Antibody Fv design against UPF0102 protein FD169_7

The target was UPF0102 protein FD169_7, from Bacillota: MNKQALGQRGEVLACDYLRSTGHHIVCTNYRTRRGEIDIIAIKDGVLTFVEVKYRTDLELGHPAEAITKSKLSKFRITVLEYLQQKEIPAFSDMKFDAITILEYPGQPPQLELFEHILGP

Starting Fv, with heavy (HC) and light (LC) chains each numbered sequentially: VH: EVQLQQSGAELVRPGASVKLSCTASGFDITDYSMHWVKQRPEQGLEWIGRIIPFFGLTRYAPKFQDKATITADTSSNTAYLQLSSLTSEDTAVYYCTRSNATRGGAIDYWGQGTTLTVSS VL: DIQMTQTTSSLSASLGDRVTISCRASQDVGNLVNWYQQKPDGTVKLLIYYTSRLHSGVPSRFSGSGSGTDYSLTISNLEQEDIATYFCQQSLGGLFTFGGGTKLEIK

The two are predicted to dock like this:
């Protein structure tokens, strides 16, 4: 499975996980000239902005890698641009999460939610 | 134990400015939204505004747009409310509060309040 | 600016009663309504969020309901500790507005 197909599989699995926990998916792959957001979801009036990280045990690196300052800056700007749109759902608050997916050969995928990916 | 420790009572003259502080313990303010709420004697609660310290993103009630400035210092885990051009209408108790995205963005902790008295 | 109206400013009821406190929004707020209890000593606690979600540690005799512009808090089997002022609050678009409050007293 090439890297593009793995990314698409990761987003499908993350969306299914979010739905299973009561979220409604607002959109996927939101992009501007300044950055991108993998999933935007809503639950109980809270907009959740999600970064999806997909890895196999055959790849070097860990799914819970820290987000660089540069990537964080682009993510922040892209969130602010999304919030200026007129057709966003009614919301009271926001949170910023990661879903990591580790898929070992011959095993079902292992998903983990990391809340507040952008905190200290 | 979650606590919001607010600065002490203030007595100020009309036309002055004041800066109230609120230091959090038991949680990191970068993981939450911090709000300020006004309560005049024998009256209801009035929302002033909030900051999302992670983004430095503020929102104010229209009535307070030109009155209040909310800031945060994440290194000291402290939120601030600055009130300018004080009048007798600003005499009130001011509550520092936190909202919680896992509670639909509702306010789940309140500080003890700071009494501000504006008199000539 | 969205207004939240609690037309009943005070209520008197007996222990064991069922009490309903009403709150009306000036426009549809999409179920983004929370309820708070302020005790006589000034302490404020969250009771209900997102119209009907019970906050952890809150007794199950508290419940919330509503939609659109009309919302309510219900206390079943009223107890002495329920002496307080109750506030509704809307949070649409992250712009909060409180109702005027309803003071509950026990006969």
């Amino acid at each position: 499975m090439n890297k593009q197909a793995l990314g698409q599989r990761g987003e499908v699995l993350a969306c299914d996980y979010l739905r299973s926990t009561g979220h409604h998916i607002v959109c996927t792959n939101y992009r501007t000239r300044r950055g991108e957001i993998d999933i935007i979801a809503i639950k109980d009036g809270v907009l959740t902005f999600v970064e999806v990280k997909y890895r196999t045990d055959l790849e070097l690196g860990h799914p819970a890698e820290a987000i660089t300052k540069s990537k964080l800056s682009k993510f922040r700007i892209t969130v602010l641009e999304y919030l200026q749109q007129k057709e966003i759902p009614a919301f009271s608050d926001m949170k910023f999460d990661a879903i990591t997916i580790l898929e070992y050969p011959g095993q079902p995928p292992q998903l983990e939610l990391f809340e507040h990916i952008l905190g200290p | 134990e979650v606590q919001l420790q607010q600065s002490g009572a203030e007595l100020v003259r009309p036309g002055a400015s004041v800066k109230l502080s609120c230091t959090a313990s038991g949680f990191d303010i970068t993981d939450y939204s911090m709000h300020w709420v006004k309560q005049r004697p024998e009256q209801g609660l009035e929302w002033i505004g909030r900051i999302i310290p992670f983004f430095g993103l503020t929102r104010y009630a229209p009535k307070f747009q030109d009155k209040a400035t909310i800031t945060a210092d994440t290194s000291s885990n402290t939120a601030y409310l600055q009130l300018s051009s004080l009048t007798s209408e600003d005499t009130a108790v001011y509550y520092c509060t936190r909202s919680n995205a896992t509670r639909g963005g509702a306010i789940d902790y309140w500080g003890q309040g700071t009494t501000l008295t504006v008199s000539s | 600016d969205i207004q939240m109206t609690q037309t009943t400013s005070s209520l008197s009821a007996s222990l064991g009663d069922r009490v309903t406190i009403s709150c009306r929004a000036s426009q549809d707020v999409g179920n983004l309504v929370n309820w708070y209890q302020q005790k006589p000593d000034g302490t404020v606690k969250l009771l209900i969020y997102y119209t009907s979600r019970l906050h952890s540690g809150v007794p199950s005799r508290f419940s919330g309901s509503g939609s659109g512009t009309d919302y309510s808090l219900t206390i079943s089997n009223l107890e002495q500790e329920d002496i307080a002022t109750y506030f509704c609050q809307q949070s649409l678009g992250g712009l909060f507005t409180f109702g005027g409050g309803t003071k509950l007293e026990i006969k």

Every structure and outcome here was computed, and none was measured in an assay.

Round 1 swapped HC glycine 56 to serine in the starting design, the first reference. The glycine had grazed target Arg76. I'd call the swap neutral for predicted binding. Serine found no lasting partner, which probably explained the result, and it was not kept.

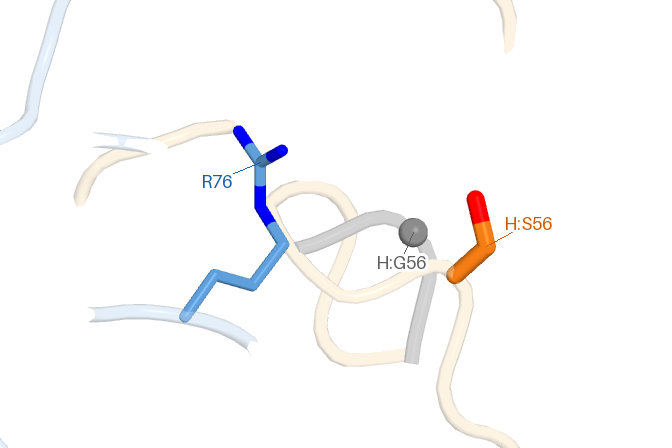
HC glycine 56 to serine near target Arg76, with the old residue gray, the new one orange and the target blue. Dashes in these pictures mark polar contacts in a single prediction; the text follows the consensus of the predictions, so the two can differ.

Round 2 swapped HC threonine 102, which brushed target Glu115, to serine. Built from the reference, the variant was predicted to bind neither more strongly nor more weakly. Serine only skimmed target Lys95 and Glu115, so one small hydroxyl side chain seemed as good as another. The reference stood.

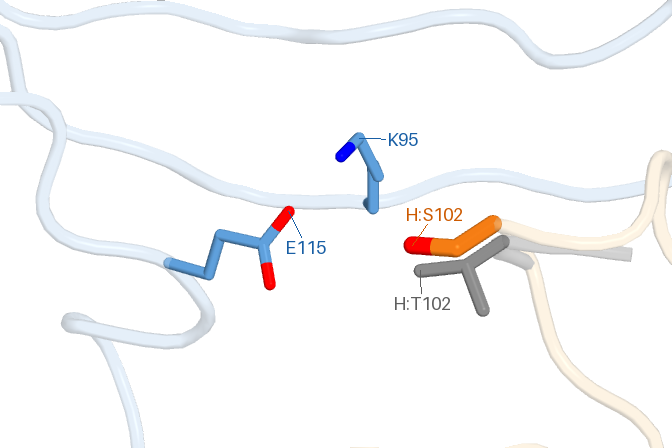
HC threonine 102 to serine, with target Lys95 and Glu115.

Round 3 combined HC phenylalanine 55 to leucine with HC glycine 104 to glutamate. Phe55 had lain against target Arg76 and Phe96, its backbone hydrogen-bonded to Arg76, while the Gly104 backbone bonded to target Ser92. Introduced into the reference, the pair produced a loss in predicted binding and was dropped. Leu55 met target Val79, Leu80, Met94 and Phe96. Glu104 kept the backbone bond but approached target Asp44, suggesting charge repulsion, although neither swap was tested alone.

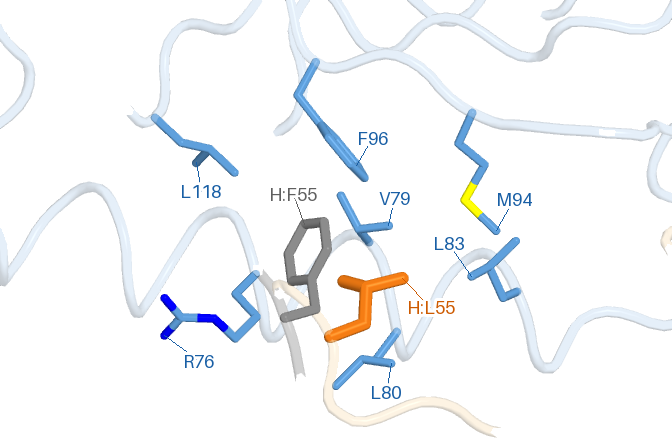
HC phenylalanine 55 to leucine among target Arg76, Val79, Leu80, Met94 and Phe96.

Round 4 swapped HC threonine 102, in light contact with target Glu115, to aspartate. I'd call this a winner for predicted binding, and it became the reference. Asp102 formed a salt bridge from CDR-H3 to target Lys95. Since serine had made no difference here, the negative charge was the likely source of the gain.

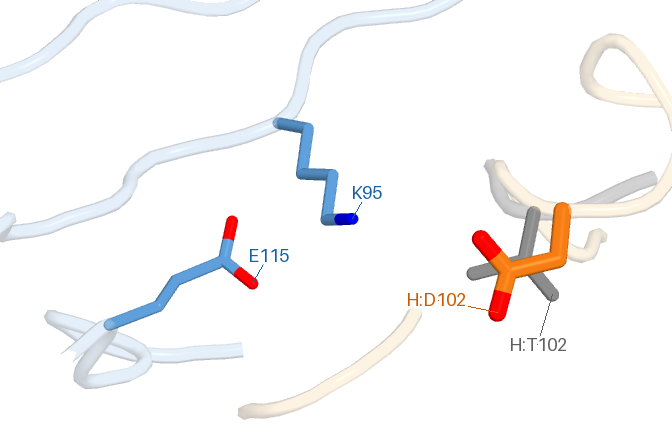
HC threonine 102 to aspartate, with target Lys95 and Glu115.

Round 5 paired HC serine 33 to alanine with LC glycine 93 to glutamine. Ser33 had hydrogen-bonded to target Asp93, and Gly93 had bonded backbone to backbone with target Phe91. Against the reference, this variant was modelled as much the weaker binder and was discarded. Gln93 kept its backbone bond and rested on Phe91, but Ala33 had no stable contact, and HC Ser99 also lost its bond to target Asp93. Stripping partners from that carboxylate may have been costly, though the glutamine could have contributed.

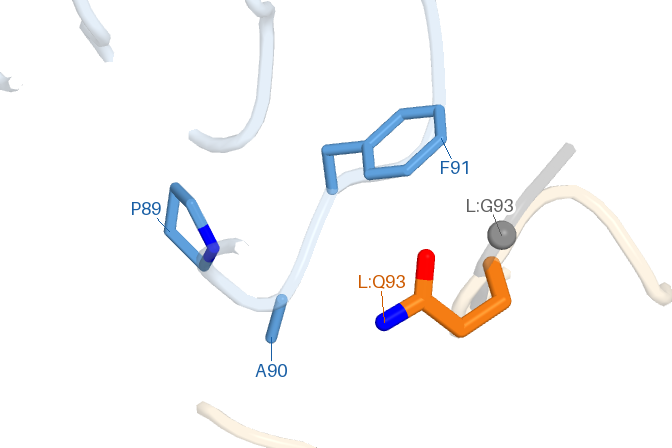
LC glycine 93 to glutamine beside target Pro89, Ala90 and Phe91.

Round 6 swapped HC threonine 30 to tyrosine, LC serine 91 to glutamine, LC leucine 92 to valine and LC glycine 94 to serine. Thr30 had lacked a steady partner, Ser91 had touched target Ser92, Leu92 had covered target Ala90, and Gly94 had grazed target Phe91 and Ser92. Together the swaps produced a large loss in predicted binding, and the reference stayed. The complex could not be modelled reliably, so there were no contacts to explain the loss.

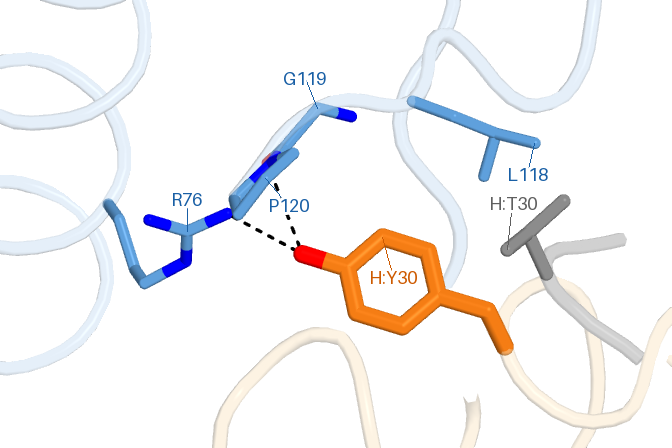
HC threonine 30 to tyrosine, with target Arg76, Leu118, Gly119 and Pro120.

Round 7 combined HC threonine 30 to isoleucine with LC phenylalanine 96 to tyrosine. The threonine had made no lasting contact, and the phenylalanine had brushed target Ser92. I'd call the pair a winner for computed binding, and both entered the reference. Ile30 settled against target His116 and Leu118, Tyr96 skimmed target Ser92 and Asp93, and LC Ser91 eased away from Ser92. The added nonpolar contact in CDR-H1 was a plausible cause, but its share could not be separated from the tyrosine's.

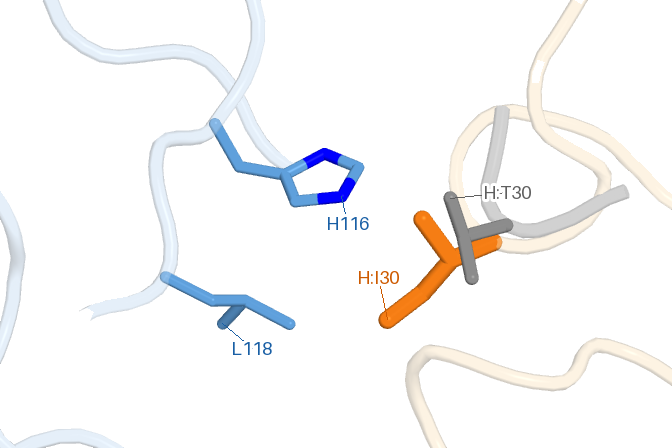
HC threonine 30 to isoleucine, with target His116 and Leu118.

Round 8 made four LC swaps: tyrosine 50 to arginine, arginine 53 to glycine, serine 91 to lysine and tyrosine 96 to phenylalanine. Tyr50 had leaned on target Asp44 and Arg53 had formed a salt bridge with it, while the other two had grazed target Ser92. The variant was predicted to bind far more weakly than the reference and was dropped. Arg50 took over the salt bridge as Gly53 lost contact. Lys91 hydrogen-bonded to Ser92 and the Asp44 backbone, and LC Phe96 pressed on Ser92. These reasonable-looking contacts did not explain the loss.

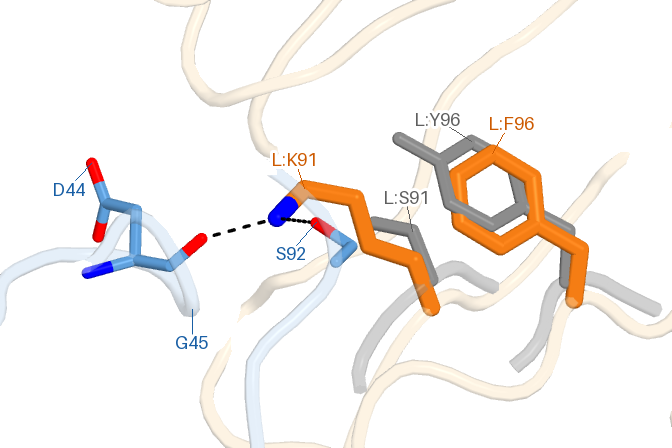
LC serine 91 to lysine and tyrosine 96 to phenylalanine near target Asp44, Gly45 and Ser92, with the old binder overlaid on the new pose.

Round 9 paired HC phenylalanine 55 to tyrosine with LC tyrosine 96 to glycine. Phe55 had sat against target Val79, Met94, Lys95 and Phe96, and Tyr96 had brushed target Ser92 and Asp93. Introduced into the reference, the swaps produced a large loss in modelled binding, and neither was kept. Tyr55 contacted target Arg76 and Val79 but left the strand residues, while Gly96 had no stable contact. A hydroxyl in a greasy patch, a gap left by the LC ring, or both could have been responsible.

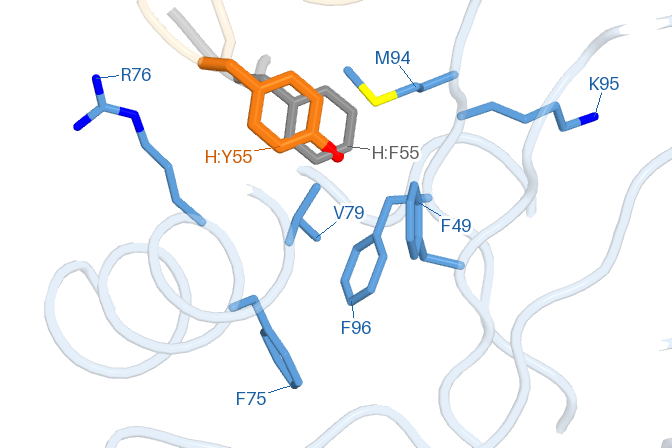
HC phenylalanine 55 to tyrosine among target Arg76, Val79, Met94 and Phe96.

Round 10 swapped LC serine 91, which lightly touched target Phe91 and Ser92, to glycine. I'd call it neutral for predicted binding, and the reference was unchanged. Glycine made the same faint contacts, and LC Tyr96 drew closer to Ser92. The serine side chain apparently contributed little.

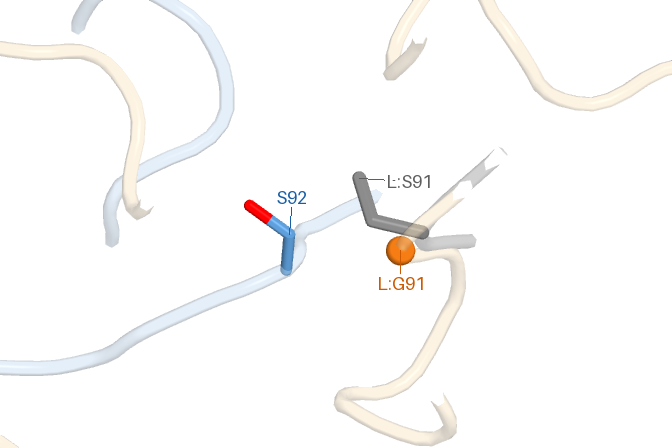
LC serine 91 to glycine beside target Ser92.

Round 11 swapped HC glycine 104, whose backbone bonded to target Ser92, to alanine. Built from the reference, this variant was the weaker binder in the prediction, so glycine stayed. The bond survived, but contacts shifted elsewhere: HC Phe54 left target Phe96, and LC Leu32 left target Ala90. Taken with round 3, this suggested that position 104 had little room for a side chain or needed glycine's backbone freedom.

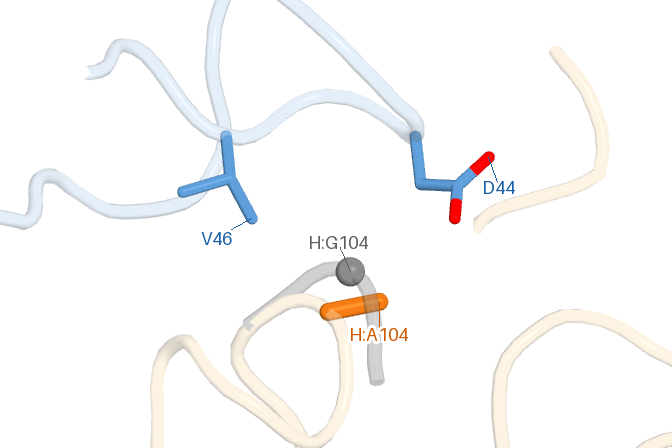
HC glycine 104 to alanine near target Asp44 and Val46.

Round 12 combined HC phenylalanine 55 to tryptophan with LC arginine 53 to asparagine. Phe55 had contacted target Val79, Met94, Lys95 and Phe96, and Arg53 had paired with target Asp44. The swaps produced a loss in expected binding and were set aside. Trp55 spread over target Phe75, Arg76, Val79, Met94 and Phe96, while Asn53 hardly reached Asp44. The missing salt bridge was a likely cost, although tryptophan's bulk could not be ruled out.

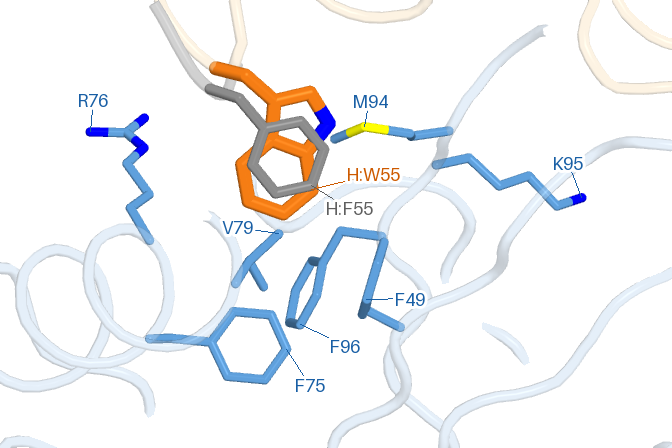
HC phenylalanine 55 to tryptophan among target Phe75, Arg76, Val79, Met94 and Phe96.

Round 13 paired HC glycine 105 to tyrosine with LC glycine 94 to proline. Gly105 had skimmed target Val46, Ser92 and Asp93, and Gly94 had grazed target Phe91 and Ser92. I'd call the pair a loser for predicted binding by a wide margin, and the reference stood. The Fv sat differently, with Tyr105 on target Leu118, Gly119 and Pro120, and Pro94 just reaching Pro120. The original arrangement perhaps could not accommodate the large ring, the rigid proline or both.

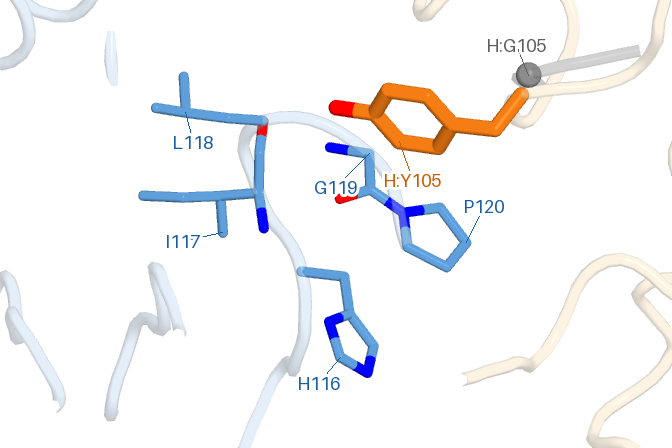
HC glycine 105 to tyrosine near target Leu118, Gly119 and Pro120, with the old binder overlaid on the new pose.

Round 14 swapped HC aspartate 31 to glutamine, HC phenylalanine 55 to leucine, HC leucine 57 to methionine and LC serine 91 to glycine. Asp31 had hydrogen-bonded to target His116 while lying near the like-charged target Glu115. Phe55 had covered target Val79, Met94, Lys95 and Phe96, Leu57 had touched target Leu80, and Ser91 had brushed target Phe91 and Ser92. The variant was predicted to be the stronger binder and became the reference.

Gln31 only grazed His116, Leu55 nestled among target Arg76, Val79, Leu80, Met94 and Phe96, Met57 reached target Leu83, and Gly91 kept serine's faint contacts. HC Arg50 gained a bond to the Ser92 backbone and a salt bridge with target Asp93, which lost its bond to HC Ser33. Less repulsion and a better CDR-H2 fit may both have helped, but no single swap could be credited. Leucine's presence here also pointed to Glu104 as the likelier problem in round 3.

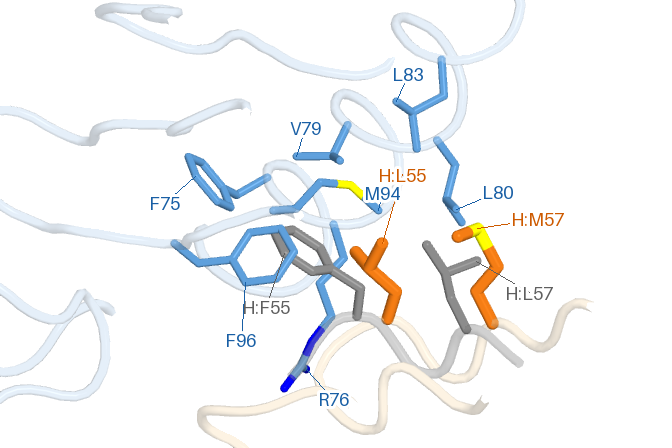
HC phenylalanine 55 to leucine and leucine 57 to methionine, with target Arg76, Val79, Leu80, Leu83, Met94 and Phe96.

Round 15 swapped HC glutamine 31 to leucine, HC serine 99 to leucine, LC leucine 32 to tyrosine and LC tyrosine 50 to phenylalanine. Gln31 had grazed target His116, and Ser99 had hydrogen-bonded to target Asp93. Leu32 had covered target Gly45, Ala90 and Phe91, and Tyr50 had leaned on target Asp44. Introduced into the reference, the set produced a large loss in predicted binding and was discarded. Leu31 met target Ile117, Tyr32 shifted to Asp44 and Gly45, and Phe50 scarcely touched Asp44. Leu99 pressed on Asp93, which also lost its salt bridge to HC Arg50. Covering that charge without polar partners probably hurt, though the other swaps may have too.

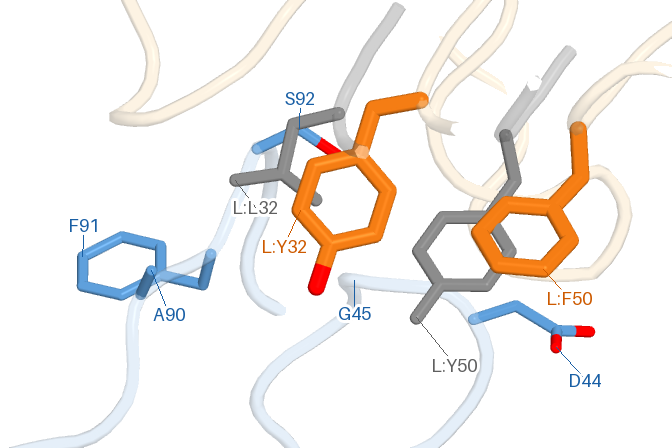
LC leucine 32 to tyrosine and tyrosine 50 to phenylalanine, with target Asp44, Gly45, Ala90 and Phe91.

The round 14 design was the best overall, with a confidently modelled interface and far better predicted binding than the start. It carried HC Ile30, Gln31, Leu55, Met57 and Asp102, with LC Gly91 and Tyr96.

Final sequence: VH: EVQLQQSGAELVRPGASVKLSCTASGFDIIQYSMHWVKQRPEQGLEWIGRIIPFLGMTRYAPKFQDKATITADTSSNTAYLQLSSLTSEDTAVYYCTRSNADRGGAIDYWGQGTTLTVSS VL: DIQMTQTTSSLSASLGDRVTISCRASQDVGNLVNWYQQKPDGTVKLLIYYTSRLHSGVPSRFSGSGSGTDYSLTISNLEQEDIATYFCQQGLGGLYTFGGGTKLEIK

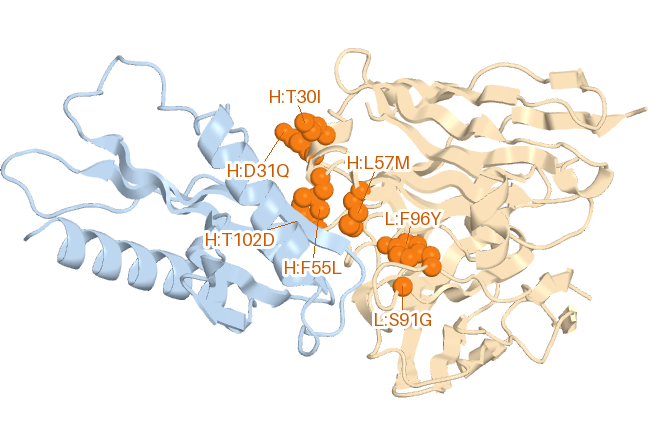
The whole final complex, with the target pale blue, the binder pale orange and side chains that differ from the start as orange spheres.

The predictions favored nonpolar side chains on the target's hydrophobic helix and strand: HC Ile52, Phe54, Leu55 and Met57 together covered target Leu72, Phe75, Val79, Leu80, Leu83, Met94 and Phe96, with HC Ile30 nearby on target Leu118. They also favored complementary partners for the target's charges. The clearest case was aspartate at HC 102 for target Lys95, alongside HC Arg50 and Ser99 for target Asp93, and LC Tyr50 and Arg53 for target Asp44. The target loop from Ala90 to Ser92 was held by LC Leu32, Leu92 and Tyr96, and by backbone bonds from glycines at HC 104, LC 93 and LC 94.

The predictions argued most directly against adding a side chain at HC 104. Less certainly, because the swaps came in groups, they disfavored tyrosine or tryptophan at HC 55, replacing the glycines at HC 105, LC 93 or LC 94, removing LC Arg53, and leaving target Asp93 without polar partners.